Side-chain changes in a nanobody against a Pithovirus DUF2493 protein

The target is a DUF2493 domain-containing protein from Pithoviruses: MSRVLVCGDRNWSDRKFLEDYLDKINIDTLIQGDCSGADIMAKDYAERKKIACLSFPALWNEYGNRAGPIRNALMLEEGKPDFVVAFHDDMENSKGSKDMKNKAKKAGLPVVVASHERIYLA

The binder is a nanobody (VHH) that starts as: EVQLVESGGGLVQPGGSLTLSCAASGFSISPYVMAWYRQAPGKKRELVAGVEVDGNTEYMDSVKGRFTISRDNAKNSVYLQMNSLRAEDTAVYYCAAATPETFIFTYWGQGTLVTVSS

Folding the sequences together gives this model.
């Protein structure tokens, strides 16, 4: 059983790709940041599959531009994932996905990038 | 029976070197992502280094330049060369394998203890 943190492209549109990946995992808990794209798709997937789901929305009114990074830290600290998967075809040009990657690697967690070209360890 | 067996751990002085070995039996490592994890007492297990099927490697920041992961598919083995060891590298080191479809590490060894002490 795995605690999986899902993040990625806020414009991710390929639901089948994301769901096919998640179907291969025996998921205990799904953790996501309540963003558009990959996060909402993963949330919808967890609800449909009756998987426990933790949502961590960014508190923009309280923290402004720092809300995203603060939320990402909380996802790791409180969500306690076993690994991170980011659904993204252009990971290197995404500040939000890179922030999560950097924090997860510092915490000793594997970061998987699930892209249409290939799935790889970041 | 699938088995990963680590060896090469021991006591070493700060600044010293060790080579850890991981021998797989019951399966071929060739199609797997292989990795070394470590766990210090009272701490969470952390990914130290990974090597993908194509040979690409990734390292945690604190070991970059000091540790080198390698795989030898012909010997069904994975290695971790650890140089310039520090006290904070003290941990039980585990070999692990994951399929490239998910990168979920499902096969684990029993671990080998590395102690770095002056």
């Amino acid at each position: 059983m795995s605690r999986v943190l899902v993040c990625g492209d806020r414009n991710w549109s390929d639901r089948k790709f994301l769901e096919d990946y998640l179907d291969k995992i025996n998921i205990d808990t799904l953790i996501q940041g309540d963003c558009s794209g990959a996060d909402i798709m993963a949330k919808d997937y967890a609800e449909r599959k009756k998987i426990a789901c933790l949502s961590f929305p960014a508190l923009w009114n309280e923290y402004g531009n720092r809300a995203g990074p603060i939320r990402n830290a909380l996802m790791l600290e409180e969500g306690k994932p076993d690994f991170v998967v980011a659904f993204h075809d252009d990971m290197e040009n995404s500040k939000g996905s890179k922030d999560m990657k950097n924090k997860a690697k510092k915490a000793g967690l594997p970061v998987v990038v699930a892209s249409h070209e290939r799935i790889y360890l970041a | 029976e699938v088995q990963l067996v680590e060896s090469g751990g021991g006591l070493v002085q700060p600044g010293g070197s060790l080579t850890l070995s991981c021998a797989a039996s019951g399966f071929s490592i060739s199609p797997y992502v292989m990795a070394w994890y470590r766990q210090a007492p009272g701490k969470k297990r952390e990914l130290v280094a990974g090597v993908e099927v194509d040979g690409n490697t990734e390292y945690m920041d604190s070991v970059k330049g000091r540790f080198t992961i390698s795989r030898d598919n012909a010997k069904n083995s994975v290695y971790l060369q650890m140089n310039s060891l520090r006290a904070e590298d003290t941990a039980v080191y585990y070999c692990a394998a994951a399929t490239p479809e998910t990168f979920i590490f499902t096969y684990w060894g029993q671990g080998t203890l590395v102690t770095v002490s002056s």

The site includes the target's C-terminal strand, R118 to L121, and its last residue, A122. Around them lie strand residues F83 and V112, helix residues Y21, K24 and K105, and loop residues I25, G108 and P110. The binder's CDR2 meets the C-terminal stretch and K105, its CDR3 reaches from that stretch to Y21 and K24, and its framework rests against G108 and P110.

All structures here, and every gain, loss or neutral effect, are computed estimates rather than measurements. Residues are numbered sequentially along each chain, not by an antibody scheme. Each mutant is compared with the parent sequence, meaning the best design up to that point.

Mutant 1. T102→Y, in CDR3, is predicted to destabilize the complex greatly. The threonine lies against target Y21 and K24, and its backbone hydrogen bonds to Y21. The mutant cannot be placed reliably on the target, so its contacts are unknown, but a large ring may fit poorly so close to the helix.

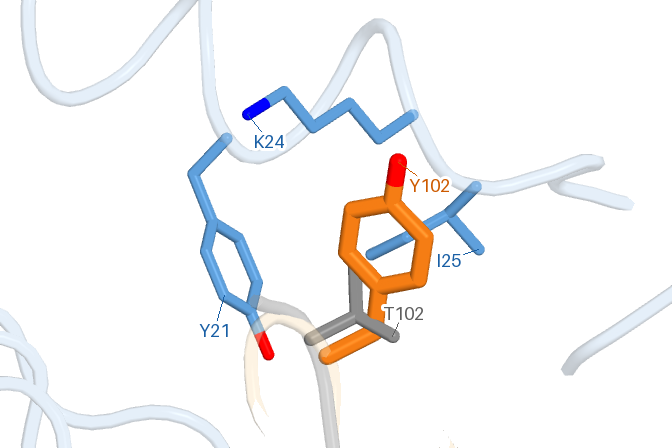
T102→Y, with the old side chain in gray, the new one in orange, and target Y21, K24 and I25 in blue. Only one of the repeated predictions is pictured each time, with dashes for its possible hydrogen bonds; the description keeps to bonds found in a majority of the models.

Mutant 2. At the next CDR3 position, F103→W is predicted to be strongly destabilizing. The phenylalanine nestles among target V112, I119, Y120 and L121, a largely hydrophobic patch. No dependable bound structure emerges for the tryptophan, so the idea that its larger ring outgrows this patch is only an inference.

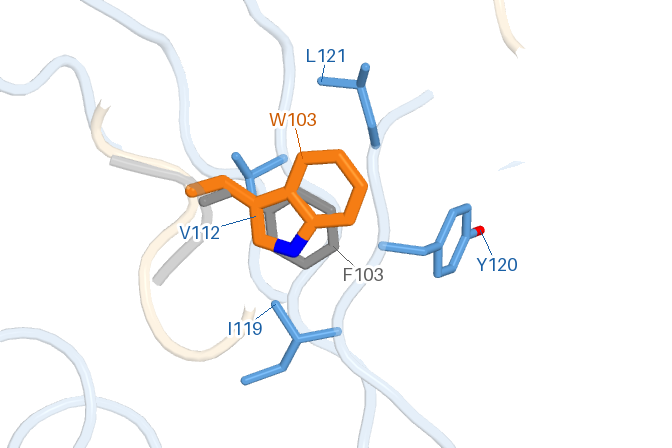
F103→W with target V112, I119, Y120 and L121.

Mutant 3. E58→D shortens a CDR2 side chain by one carbon and is predicted to destabilize the complex sharply. Both acids form a salt bridge with target K105, but only glutamate also reaches L121 and A122. Keeping the charge is not enough here, and the cost may come from losing contact with the target's tail while gaining nothing in return.

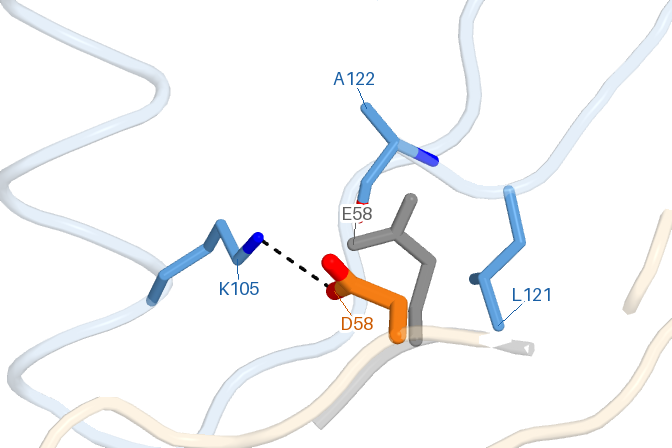
E58→D beside target K105, L121 and A122.

Mutant 4. For E52→L, in CDR2, the prediction is a large destabilization. The glutamate forms a salt bridge with target R118, leans on Y120 and hydrogen bonds to the backbone of L121. The mutant's binding arrangement is uncertain, but a leucine side chain can supply neither polar interaction, which probably contributes.

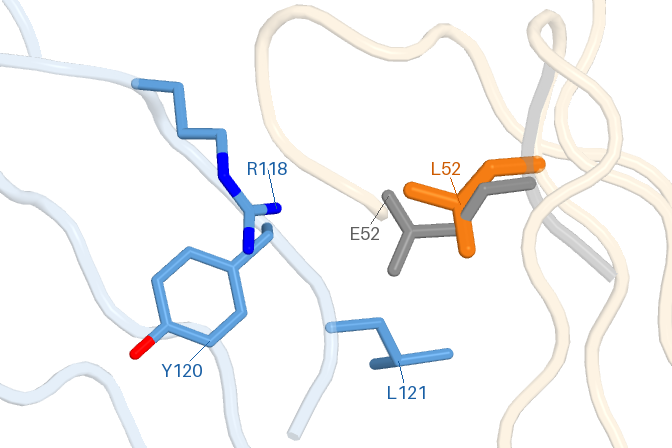
E52→L near target R118, Y120 and L121.

Mutant 5. E101→P, in CDR3, is predicted to stabilize the complex. Where glutamate only grazes target Y21, K24 and I119, proline settles against them, and its backbone hydrogen bonds to Y21. Binder T102 meanwhile trades its packing against Y21 for contact with target I25. Proline's compact nonpolar ring plausibly suits this surface, and its restricted backbone may steady the loop. This mutant becomes the parent sequence.

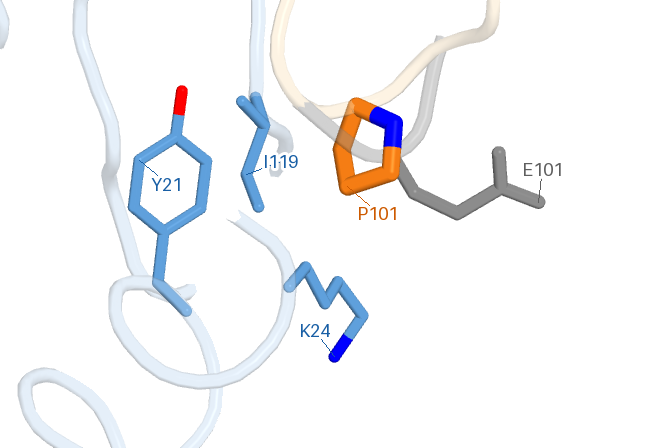
E101→P with target Y21, K24 and I119.

Mutant 6. Trimming a carbon from CDR3 with I104→V is predicted to make the complex more stable. Isoleucine touches target I25 and F83, whereas valine keeps only F83. A lost contact does not by itself explain a gain, though the smaller side chain may let the loop sit more comfortably. The change is carried forward.

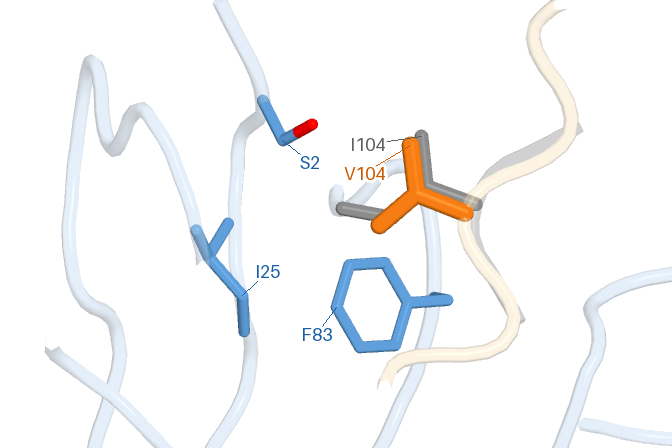
I104→V with target S2, I25 and F83.

Mutant 7. V53→T, in CDR2, is predicted to leave stability about the same. Neither residue makes lasting contact with the target, and the two are similar in shape, so the new hydroxyl presumably has little to affect. The parent sequence keeps its valine.

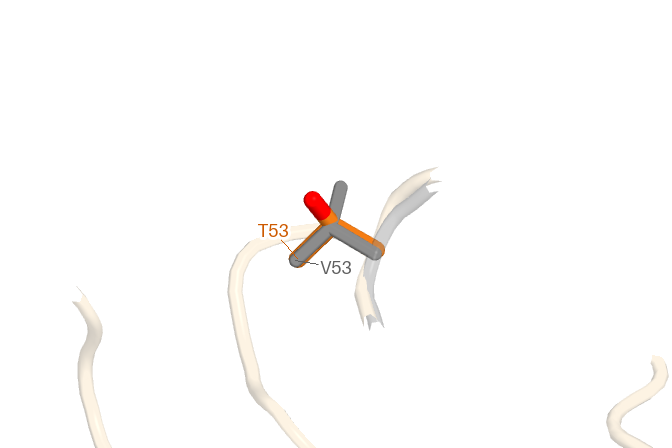
V53→T, with no target residue close enough to be drawn.

Mutant 8. F103→W, now in a parent sequence carrying P101 and V104, is predicted to destabilize the complex severely. Tryptophan stays in touch with target V112 and L121 but lets go of I119 and Y120. Elsewhere, binder V104 gains contact with target I25, and binder E52 stops resting against L121. The larger ring apparently cannot occupy the patch as phenylalanine does.

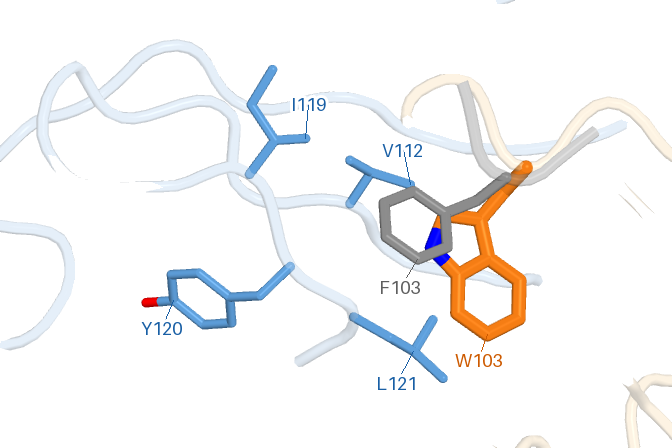
F103→W among target V112, I119, Y120 and L121.

Mutant 9. Together, E58→F/P101→Y are predicted to destabilize the complex by a wide margin. Binder F58 touches target L121 in place of A122 and has no salt bridge to K105. Binder Y101 retains target K24 and I119 and adds Y21, and its CDR3 neighbours also gain contacts. However, binder E52 loses its hold on target Y120 and L121, including the hydrogen bond. The added bulk may displace CDR2, but neither change can be blamed alone.

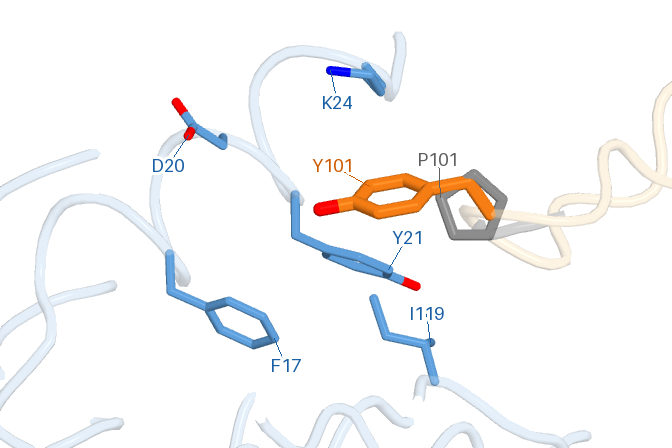
P101→Y with target F17, D20, Y21, K24 and I119.

Mutant 10. The CDR2 pair N56→R/E58→S is predicted to stabilize the complex. Binder N56 has no persistent partner, whereas arginine lies along target Y120 and hydrogen bonds to the backbone of L121. Serine gives up the salt bridge with target K105 and only skims L121 and A122, but the backbone of binder Y59 now hydrogen bonds to K105. Although R56 brings a positive charge near target R118, binder D54 gains a salt bridge to R118 and E52 regains one that had lapsed in the parent sequence. These acids may offset the repulsion. The two changes share the credit, and both are carried forward.

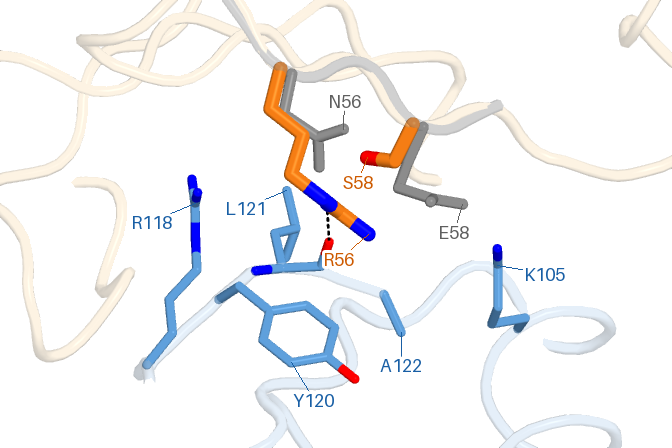
N56→R/E58→S with target K105, R118, Y120, L121 and A122.

Mutant 11. With G50→S, in CDR2, the complex is predicted to be less stable. Either residue makes only glancing contact with target L121. Binder S58 gains a hydrogen bond to the backbone of target A122, while framework residue L47 loses contact with L121. Even a small side chain here may disturb the fit around that target leucine.

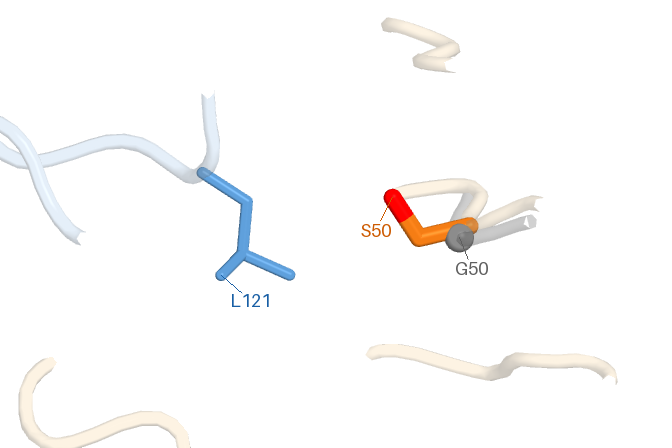
G50→S beside target L121.

Mutant 12. E52→W is predicted to destabilize the complex heavily. Tryptophan still hydrogen bonds to the backbone of target L121 and also presses against that residue, but the R118 salt bridge and the Y120 contact disappear. Binder D54 loses its bridge to R118 too, and framework contacts with target G108 and L121 loosen. New contacts from binder V33, T102 and V104 do not compensate. Together with the leucine result, this suggests that position 52 needs its negative charge.

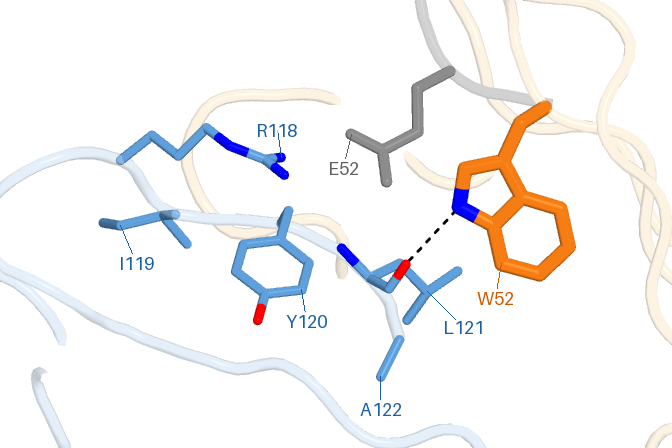
E52→W along target R118, I119, Y120, L121 and A122.

Mutant 13. For S58→G/F103→M, a steep loss of stability is predicted. Glycine gives up serine's faint contacts, and methionine keeps only I119 of the target patch that phenylalanine covers. Binder E52 also parts from target R118 and Y120, and binder L47 from L121, despite some gains elsewhere. The missing aromatic ring is a plausible cause, but glycine's flexibility could contribute as well.

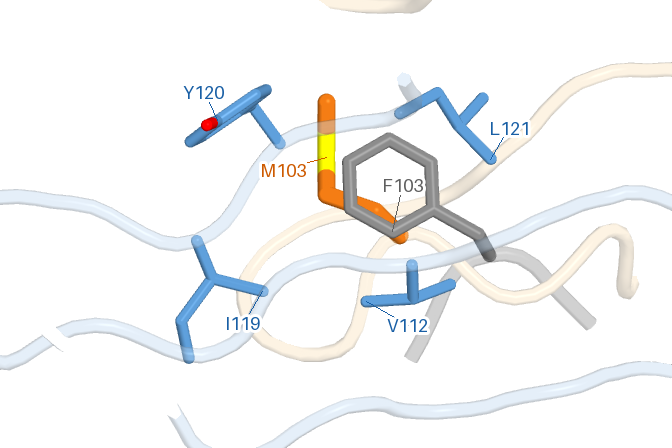
F103→M with target V112, I119, Y120 and L121.

Mutant 14. P101→S/T102→N alters adjacent CDR3 residues and is predicted to destabilize the complex greatly. Proline sits against target K24 and I119, while serine merely brushes Y21 and K24. Asparagine keeps the backbone hydrogen bond to target Y21, rests against that residue and bonds to the backbone of K24, yet loses threonine's packing with K24 and I25. An extra hydrogen bond seems a poor exchange for close nonpolar contact, although the two changes cannot be separated.

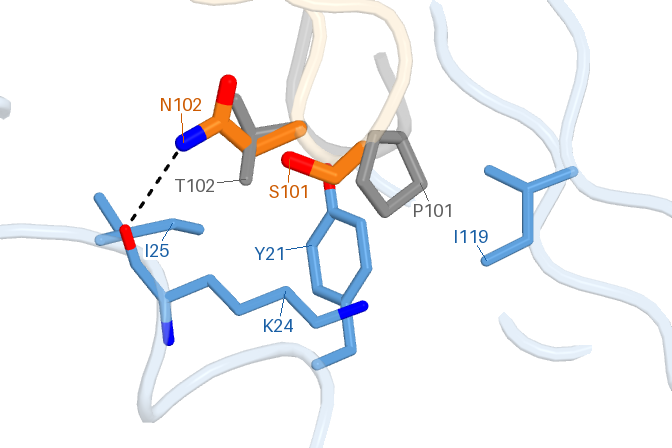
P101→S/T102→N near target Y21, K24, I25 and I119.

Mutant 15. R56→Y gives a complex that is predicted to be far less stable. Tyrosine removes the like-charge pairing and lies against target R118 and Y120, which looks attractive, but the hydrogen bond to the L121 backbone is gone. That bond, perhaps along with arginine's attraction to the nearby binder acids, seems to outweigh any repulsion.

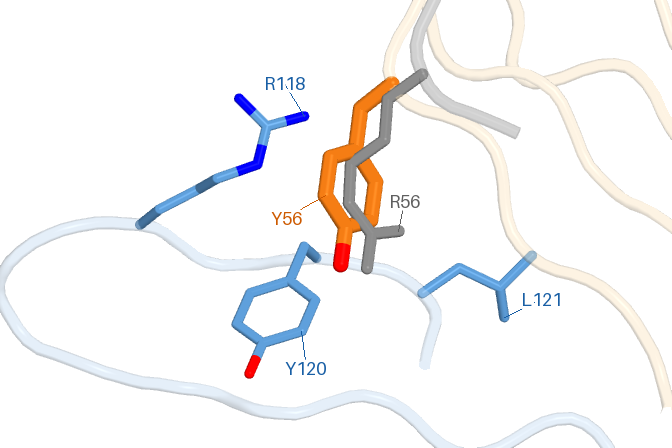
R56→Y with target R118, Y120 and L121.

Mutant 16. T102→W is predicted to be highly destabilizing. Tryptophan still meets target K24 and I25, but the backbone hydrogen bond to Y21 is lost. Binder P101 gains contact with Y21, while F103 slips off target I119. As with tyrosine at this position, bulk is the likely problem, and here it seems to shift the neighbouring residues.

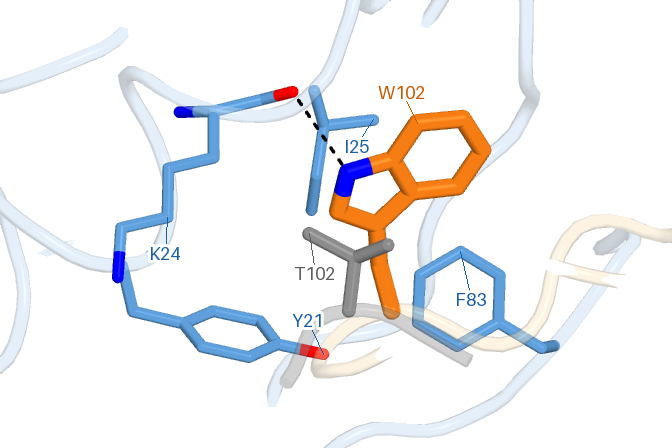
T102→W with target Y21, K24, I25 and F83.

Mutant 17. F105→L, in CDR3, is predicted to destabilize the complex. Phenylalanine only just reaches target P110, and leucine has no consistent target contact. Binder T102 gains packing against target Y21, but F103 loses I119. The direct contacts explain little, so F105 may act by supporting the shape of the loop. The parent sequence is retained.

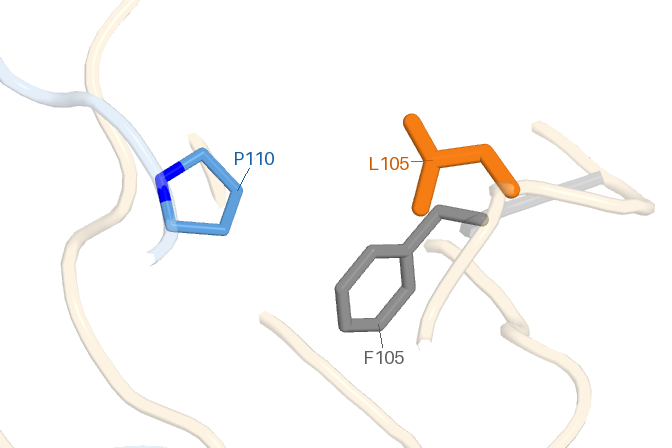
F105→L near target P110.

The best design overall is mutant 10, which carries N56→R/E58→S/E101→P/I104→V relative to the start. It is predicted to form a much more stable complex than the starting design, and its interface is modelled with confidence.

Its sequence is: EVQLVESGGGLVQPGGSLTLSCAASGFSISPYVMAWYRQAPGKKRELVAGVEVDGRTSYMDSVKGRFTISRDNAKNSVYLQMNSLRAEDTAVYYCAAATPPTFVFTYWGQGTLVTVSS

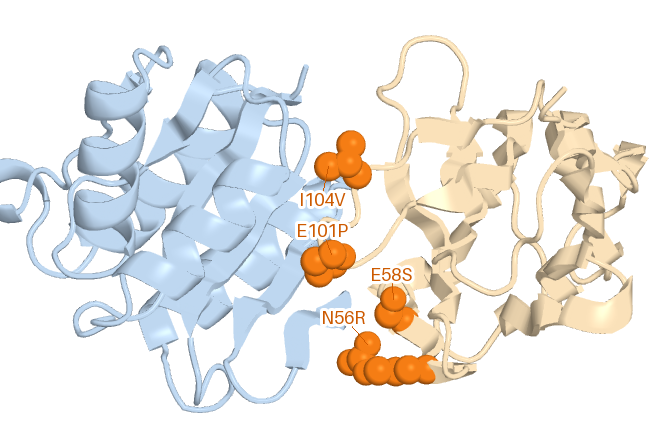
The whole final complex, with the target in pale blue, the binder in pale orange, and side chains that differ from the start as orange spheres.

The predictions favor a binder whose CDR3 fits closely without excess bulk. Binder F103 covers target V112, I119, Y120 and L121, and is strongly preferred to tryptophan. Compact residues suit the positions around it: proline at 101 against target K24 and I119, threonine at 102 beside K24 and I25 with its backbone bonded to Y21, and valine at 104 against F83.

In CDR2, they favor polar side chains that engage the target's C-terminal strand. Binder E52 and D54 pair with target R118, while E52 and R56 lie against Y120 and hydrogen bond to the L121 backbone. Serine at 58 is favored in combination with R56, with the backbone of binder Y59 meeting target K105. Framework residues E46 and L47 complete the interface around target G108 and P110, though they, like D54 and Y59, are never varied.

The predictions argue against large aromatics at binder position 102, hydrophobic replacements for E52, tyrosine at 56 and aspartate alone at 58. They also favor keeping binder G50 and F105, which scarcely meet the target but may help position the residues that do.